The binder, a nanobody, covers a largely helical face of the phage XkdN-like protein, together with a neighboring stretch at the target's N-terminus. This surface mixes charged and polar side chains with hydrophobic ones.

Target sequence: MIEKLKLKVPIDINGETVNEIPYDFDVLTAKDKINVGKKFKAAGFTGSVQELDPDYHLFIFAEAVIKADKNITEQDVMRMSMKDTITASSLVRNYFFLDSEEFYRTITSEEESPK

Starting nanobody sequence: DVQLVESGGGLVQAGGSLRVSCAASGRTSNVQNMGWFRQAPGKEREFVAAINLRSGSTYYADSVKGRFTISRDSAKNTVYLQMNSLKPEDTAVYYCAAGAITDPLYLGDEDFVQYWGQGTQVTVSS

A model of the two together, with the target as the first chain:
């Protein structure tokens, strides 16, 4: 289902100023996750746990935007303000990765408590 | 999309108590925090309180600490604001607010409020 992110700071897309950007999480596939992961690594993000990384979440958000409107590019999404970017990354985390985050914290806490 | 519906506002005498509630519906996975802002006539809207729906962590404005308590019913995607020891300066429209970021501190910044309710009037008479 296509949803809209209301931007606090408008951006220009295709010569028009917009204050919202469409995205659709429900059409993303396992292939999309893998392909975004490859793009993420190619951008220099090679030492992180992807599913916990807010920057990876932003790459996933950009893919969901492109799936909702093929006239919008990843470069358009990367022009969003820092605050709108933080919100976008959080939307992805909440929808796809929240359970993974809890699991990782559990494992990390046990390793940090050796006794 | 998410809709927020407030209820429970009204008129109360100074020193009294009132409880307001806000129910979220729609794509509630987009919401990690819910909370309250208020706006008195002629003043800027100000933060009141926020709560994380999963953890129960809370954050309060200094002006309401000790008098107001925010709580949640996670099963109903509903938050409550219990307002005790009410003063005339608490008179305002109380707006439900919701956001995606886990730390409820972020809801104190309107730039991280993703969804707003329509507001409910609270009037405290002297």
């Amino acid at each position: 289902m296509i949803e809209k992110l209301k931007l606090k700071v408008p951006i220009d897309i295709n010569g028009e100023t917009v204050n919202e950007i469409p995205y659709d999480f429900d059409v993303l596939t396992a292939k999309d996750k893998i392909n975004v992961g490859k793009k993420f690594k190619a951008a220099g993000f090679t030492g992180s746990v992807q599913e916990l990384d807010p920057d990876y979440h932003l790459f996933i958000f950009a893919e969901a935007v492109i799936k909702a409107d093929k006239n919008i590019t990843e470069q358009d999404v990367m022009r969003m303000s820092m605050k709108d970017t933080i919100t976008a990354s959080s939307l992805v985390r909440n929808y796809f990765f929240l359970d993974s985050e809890e699991f990782y914290r559990t494992i990390t806490s046990e390793e940090e408590s050796p006794k | 999309d998410v809709q927020l519906v407030e209820s429970g506002g009204g008129l109360v005498q100074a020193g009294g108590s009132l409880r307001v509630s806000c129910a979220a519906s729609g794509r509630t996975s987009n919401v990690q925090n819910m909370g309250w802002f208020r706006q008195a006539p002629g003043k800027e809207r100000e933060f009141v309180a926020a709560i994380n729906l999963r953890s129960g962590s809370t954050y309060y404005a200094d002006s309401v600490k000790g008098r107001f308590t925010i709580s949640r019913d996670s099963a109903k995607n509903t938050v409550y604001l219990q307002m005790n020891s009410l003063k005339p300066e608490d008179t305002a429209v109380y707006y439900c607010a919701a956001g995606a970021i886990t730390d409820p501190l972020y809801l104190g910044d309107e730039d991280f409020v993703q969804y707003w309710g329509q507001g409910t009037q609270v009037t405290v008479s002297s």

All structures and changes in binding described here come from computation, not measurement. Residues are numbered sequentially along each chain, not by an antibody scheme. Every substitution is in the nanobody, and each design is compared with the current lead, initially the starting sequence.

## Design 1

S to M at position 29, in CDR1, is predicted to leave the stability of the complex about unchanged. Serine only grazes target N94 and Y95, whereas methionine rests against Y95. The added contact brings no evident gain, and serine stays.

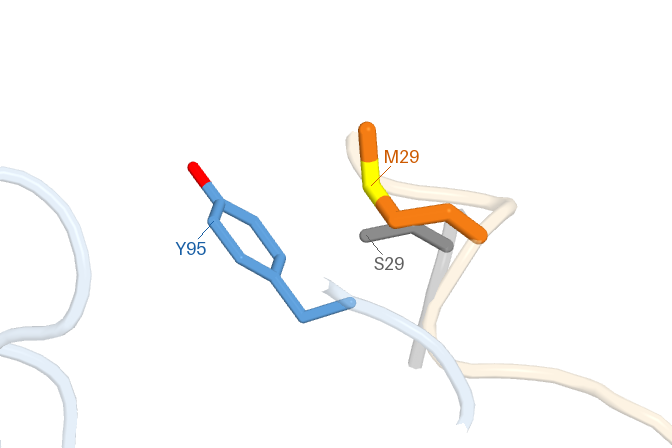
The S to M substitution at position 29 beside target Y95, with the old side chain gray, the new one orange and target residues blue, as in all close-ups. In every panel, a dashed line is a polar contact in that particular model; the text counts only contacts that most of the models share.

## Design 2

R to L at position 54, in CDR2, is computed to be roughly neutral. Leucine keeps arginine's contact with target L98 and also meets target E102. Elsewhere, binder R27, N30 and A100 gain contacts, while binder D1 loses its backbone hydrogen bond to target E3. A positive charge seems dispensable at position 54, but the current lead is kept.

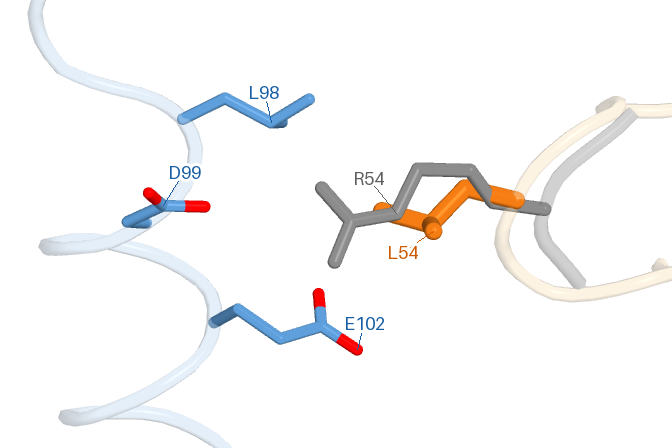
R to L at position 54, with target L98, D99 and E102.

## Design 3

A to Q at position 100, in CDR3, is predicted to destabilize the complex. Alanine lies against target L91 and hydrogen-bonds through the backbone to target N94. The variant cannot be placed reliably, so its contacts are unknown; glutamine may be too long to sit this close to the helix. Alanine is retained.

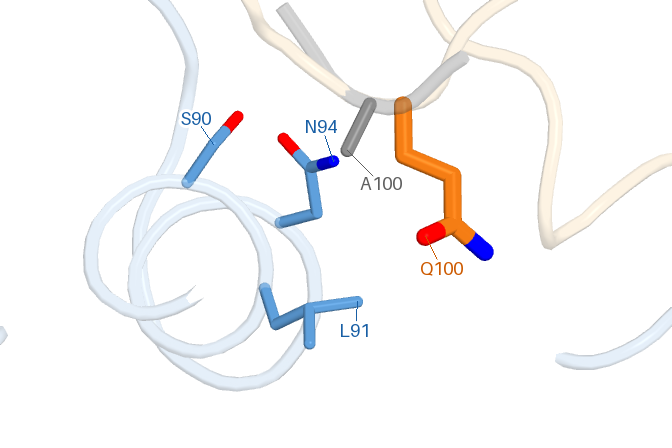
A to Q at position 100, with target S90, L91 and N94.

## Design 4

I to P at position 101, in CDR3, is computed to be favorable. Isoleucine contacts target I86; proline reaches both I86 and S90, and binder N30 gains a hydrogen bond to target E3. The compact ring restricts the backbone and may hold the loop in a shape that fits the helix. This design becomes the current lead.

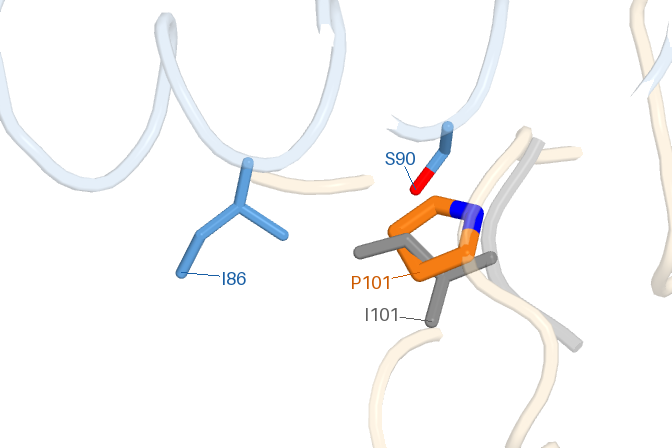
I to P at position 101, with target I86 and S90.

## Design 5

D to W at position 111, in CDR3, is predicted to destabilize the complex strongly. Aspartate lies against target K83 and forms a salt bridge with it. Tryptophan gives no dependable binding geometry, plausibly because it removes the charge while adding much bulk. It is not adopted.

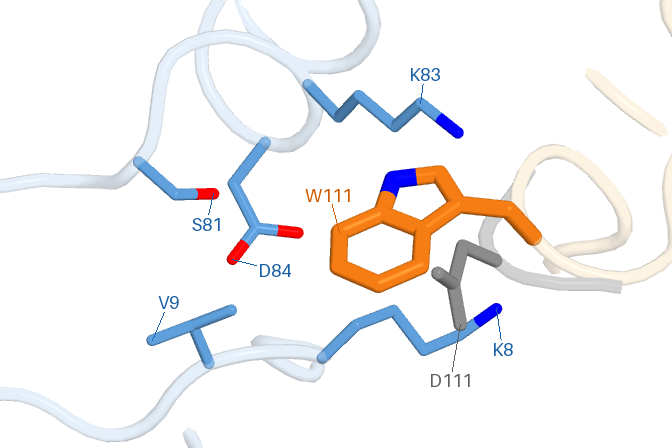
D to W at position 111, with target K8, V9, S81, K83 and D84.

## Design 6

F to V at position 112, in CDR3, is computed to be highly unfavorable. The phenylalanine ring covers target K83 and I86, and the valine variant has no trustworthy placement. Valine is also hydrophobic, but is probably too short to span the lysine's aliphatic stem and the isoleucine. Phenylalanine remains.

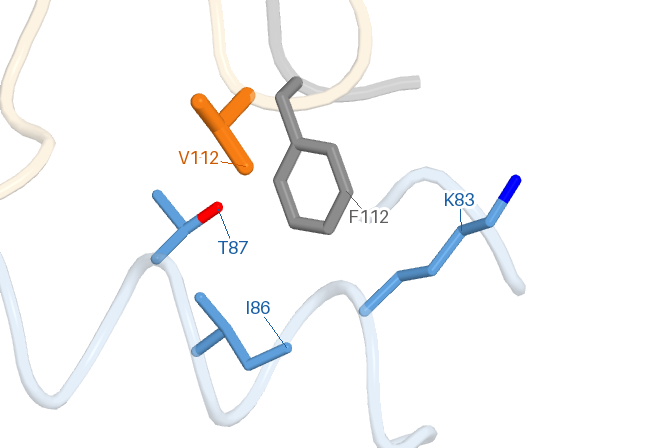
F to V at position 112, with target K83, I86 and T87.

## Design 7

Q to L at position 114, in CDR3, is predicted to stabilize the complex. Both side chains contact target T87, so the contacts alone do not explain the gain. Leucine may suit the threonine's methyl group and its hydrophobic neighbors better than an amide does. The current lead now carries P101 and L114.

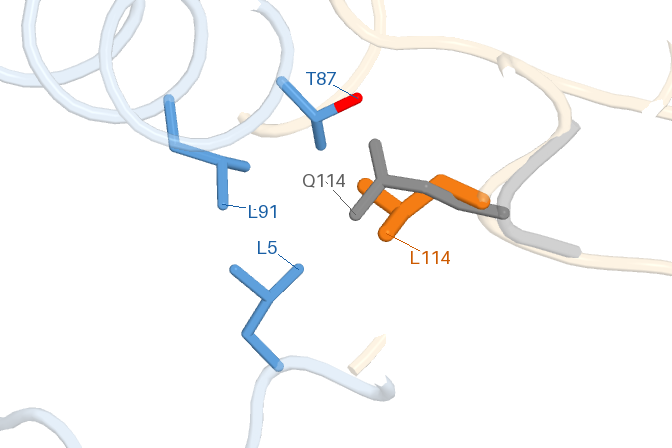
Q to L at position 114, with target L5, T87 and L91.

## Design 8

Combining S to F at position 29, A to D at position 100 and L to Q at position 114 is computed to be very unfavorable. In the current lead, these positions respectively skim target N94 and Y95, fit against S90 and L91, and touch T87. The variant's contacts are uncertain. A charge beside target L91 and the loss of leucine could both be costly, but their effects cannot be separated. None is kept.

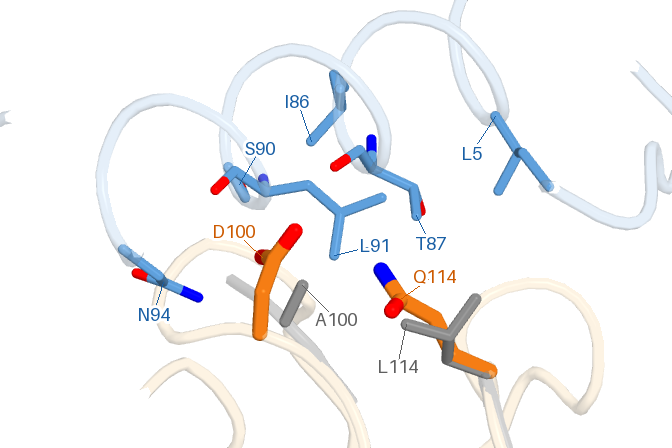
A to D at position 100 and L to Q at position 114, laid onto the earlier design's pose, with target I86, T87, S90 and L91.

## Design 9

With P to Y at position 101, the complex is predicted to be greatly destabilized. Proline contacts target S90, whereas tyrosine lies on target I86. Binder N30 loses its backbone hydrogen bond to target N94, and binder T102 its hydrogen bond to target R93. The large ring may displace the loops from the helix, and proline stays.

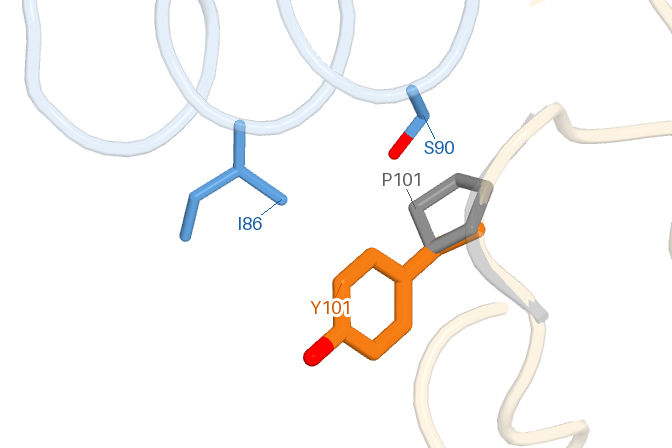
P to Y at position 101, with target I86 and S90.

## Design 10

R to Y at position 27 in CDR1, D to N at position 111 and L to A at position 114 are together computed to be strongly unfavorable. The original arginine forms salt bridges with target E3 and D26, the aspartate pairs with target K83, and the leucine rests on target T87. No reliable structure emerges for the variant. Lost charge pairing is a plausible cause, though no single substitution can be blamed. The current lead stands.

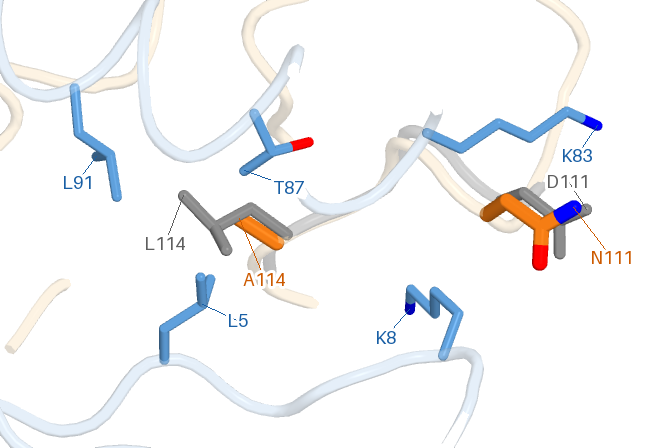
D to N at position 111 and L to A at position 114, laid onto the earlier design's pose, with target K8, K83, T87 and L91.

## Design 11

E to D at position 110, in CDR3, is predicted to destabilize the complex severely. Either acid only brushes target K8, and binder R54 even gains a salt bridge with target D99. These contacts do not account for the result. Glutamate is retained.

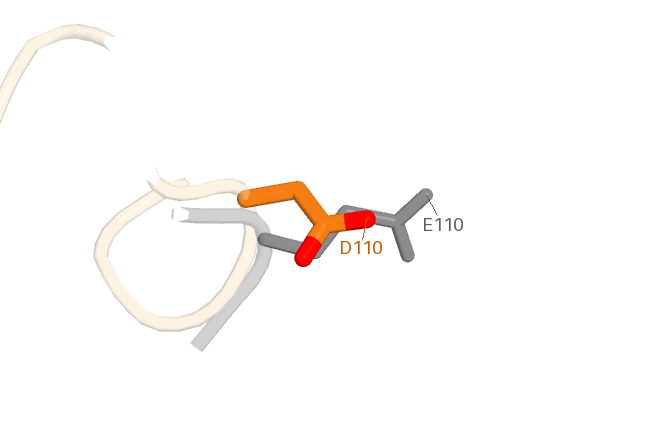
E to D at position 110, with no target residue near enough to be drawn.

## Design 12

S to F at position 29, P to N at position 101 and L to I at position 114 are jointly computed to be highly unfavorable. Phenylalanine makes fuller contact than serine with target N94 and Y95, and asparagine replaces proline's packing on target S90 with a hydrogen bond. Isoleucine, however, scarcely reaches leucine's partner, target T87. Binder D1 loses its backbone hydrogen bond to target E3, and binder R27 loses its packing on E3 and its salt bridge to target D26. These losses may outweigh the local gains, and the set is discarded.

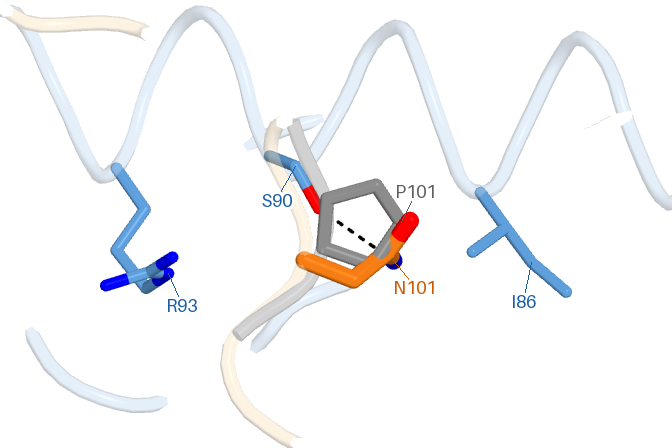
P to N at position 101, with target I86, S90 and R93.

## Design 13

S to M at position 29, N to V at position 30 in CDR1 and T to E at position 102 in CDR3 are together predicted to stabilize the complex. Methionine again settles on target Y95. Valine gives up asparagine's hydrogen bond to target E3 but keeps the contact with target L91 and the backbone bond to N94. Where threonine hydrogen-bonded to target R93, glutamate forms salt bridges with R93 and R105, despite the like charge of target E101 nearby. Binder P101 also regains target I86, while binder R27 stops packing on E3.

Methionine alone was neutral in an earlier background, so the charge pairing or the nonpolar valine may matter more, but neither is tested separately. All three enter the current lead.

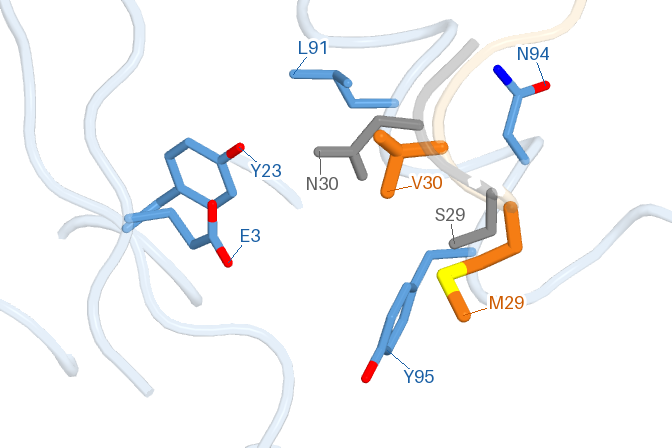
N to V at position 30 and S to M at position 29, with target E3, L91, N94 and Y95.

## Design 14

D to I at position 109, in CDR3, is computed to be very unfavorable. Aspartate forms a salt bridge with target K83, which isoleucine cannot supply, and the variant's placement is unresolved. The neighboring binder D111 apparently cannot compensate, so D109 stays.

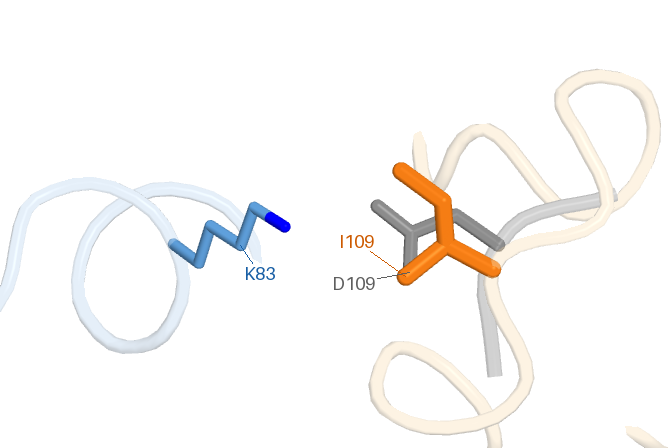
D to I at position 109, laid onto the earlier design's pose, with target K83.

## Design 15

A to Y at position 100 is predicted to destabilize the complex greatly. Alanine fits against target S90 and L91, with its backbone bonded to N94, whereas tyrosine yields no credible arrangement. Together with the glutamine result, this suggests room for only a small side chain. Alanine is kept.

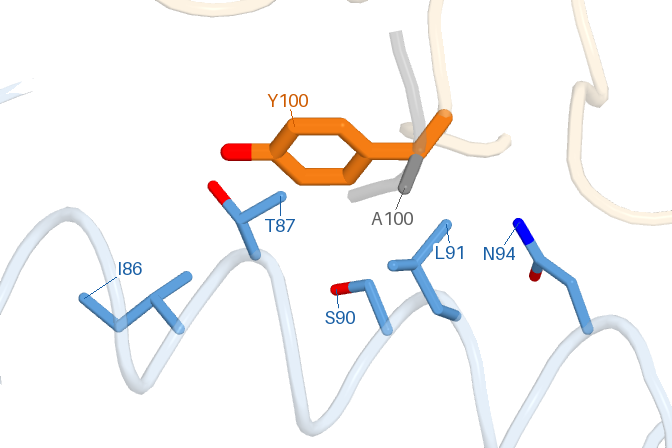
A to Y at position 100, with target I86, T87, S90, L91 and N94.

## Design 16

The combination of V to Y at position 30, R to G at position 54 and D to N at position 111 is computed to be strongly unfavorable. In the current lead, valine contacts target L91 and N94, arginine lies on target L98 and now pairs with target E102, and aspartate pairs with target K83. The variant cannot be positioned with confidence. Crowding, lost packing and lost charge could each contribute, and none of the substitutions is retained.

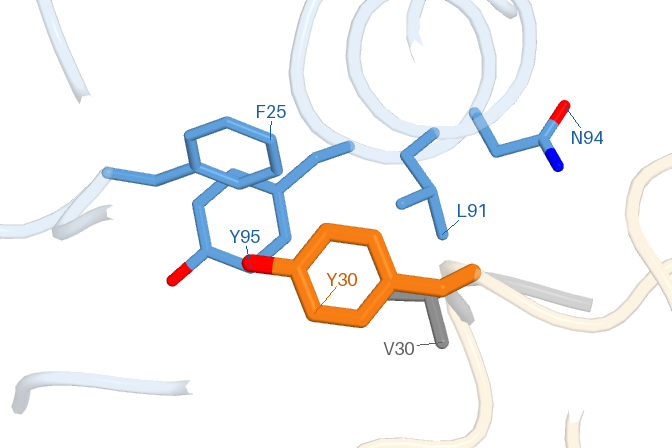
V to Y at position 30, laid onto the earlier design's pose, with target F25, L91, N94 and Y95.

## Final design and target preferences

The best design overall is design 13, which carries M29, V30, P101, E102 and L114. It is predicted to form a much more stable complex than the starting nanobody, with moderate confidence in the modelled interface.

Final nanobody sequence: DVQLVESGGGLVQAGGSLRVSCAASGRTMVVQNMGWFRQAPGKEREFVAAINLRSGSTYYADSVKGRFTISRDSAKNTVYLQMNSLKPEDTAVYYCAAGAPEDPLYLGDEDFVLYWGQGTQVTVSS

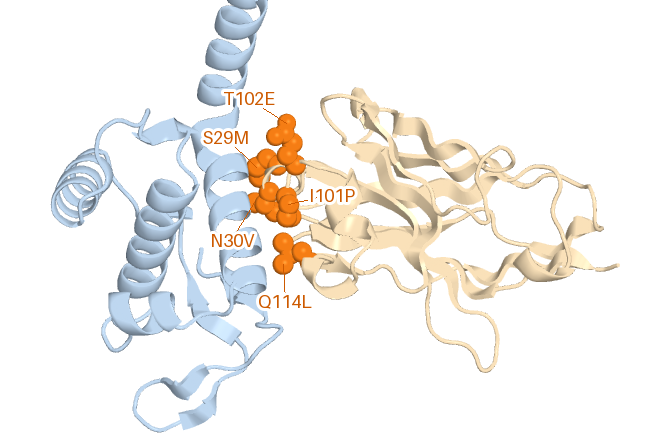
The whole final complex, with the target pale blue, the binder pale orange and side chains that differ from the start as orange spheres.

The predictions favor a close, largely nonpolar fit along the target helix from I86 to Y95. On the binder, this means a small alanine at position 100, proline at 101, a broad hydrophobic ring at 112 and leucine at 114. Methionine at 29 and valine at 30 are compatible with this fit, though their individual benefit is unproven.

Around this core, the predictions favor complementary charges, most clearly binder aspartates at 109 and 111 facing target K83. Binder E102 pairs with target R93 and R105, and binder R27 with target E3 and D26, although neither position was varied alone. Position 54 tolerates arginine or leucine against target L98.

The computed results argue against larger residues at position 100, tyrosine at 101, a small side chain at 112, hydrophobic replacements for the acids facing target K83 and, for unclear reasons, shortening binder E110 to aspartate.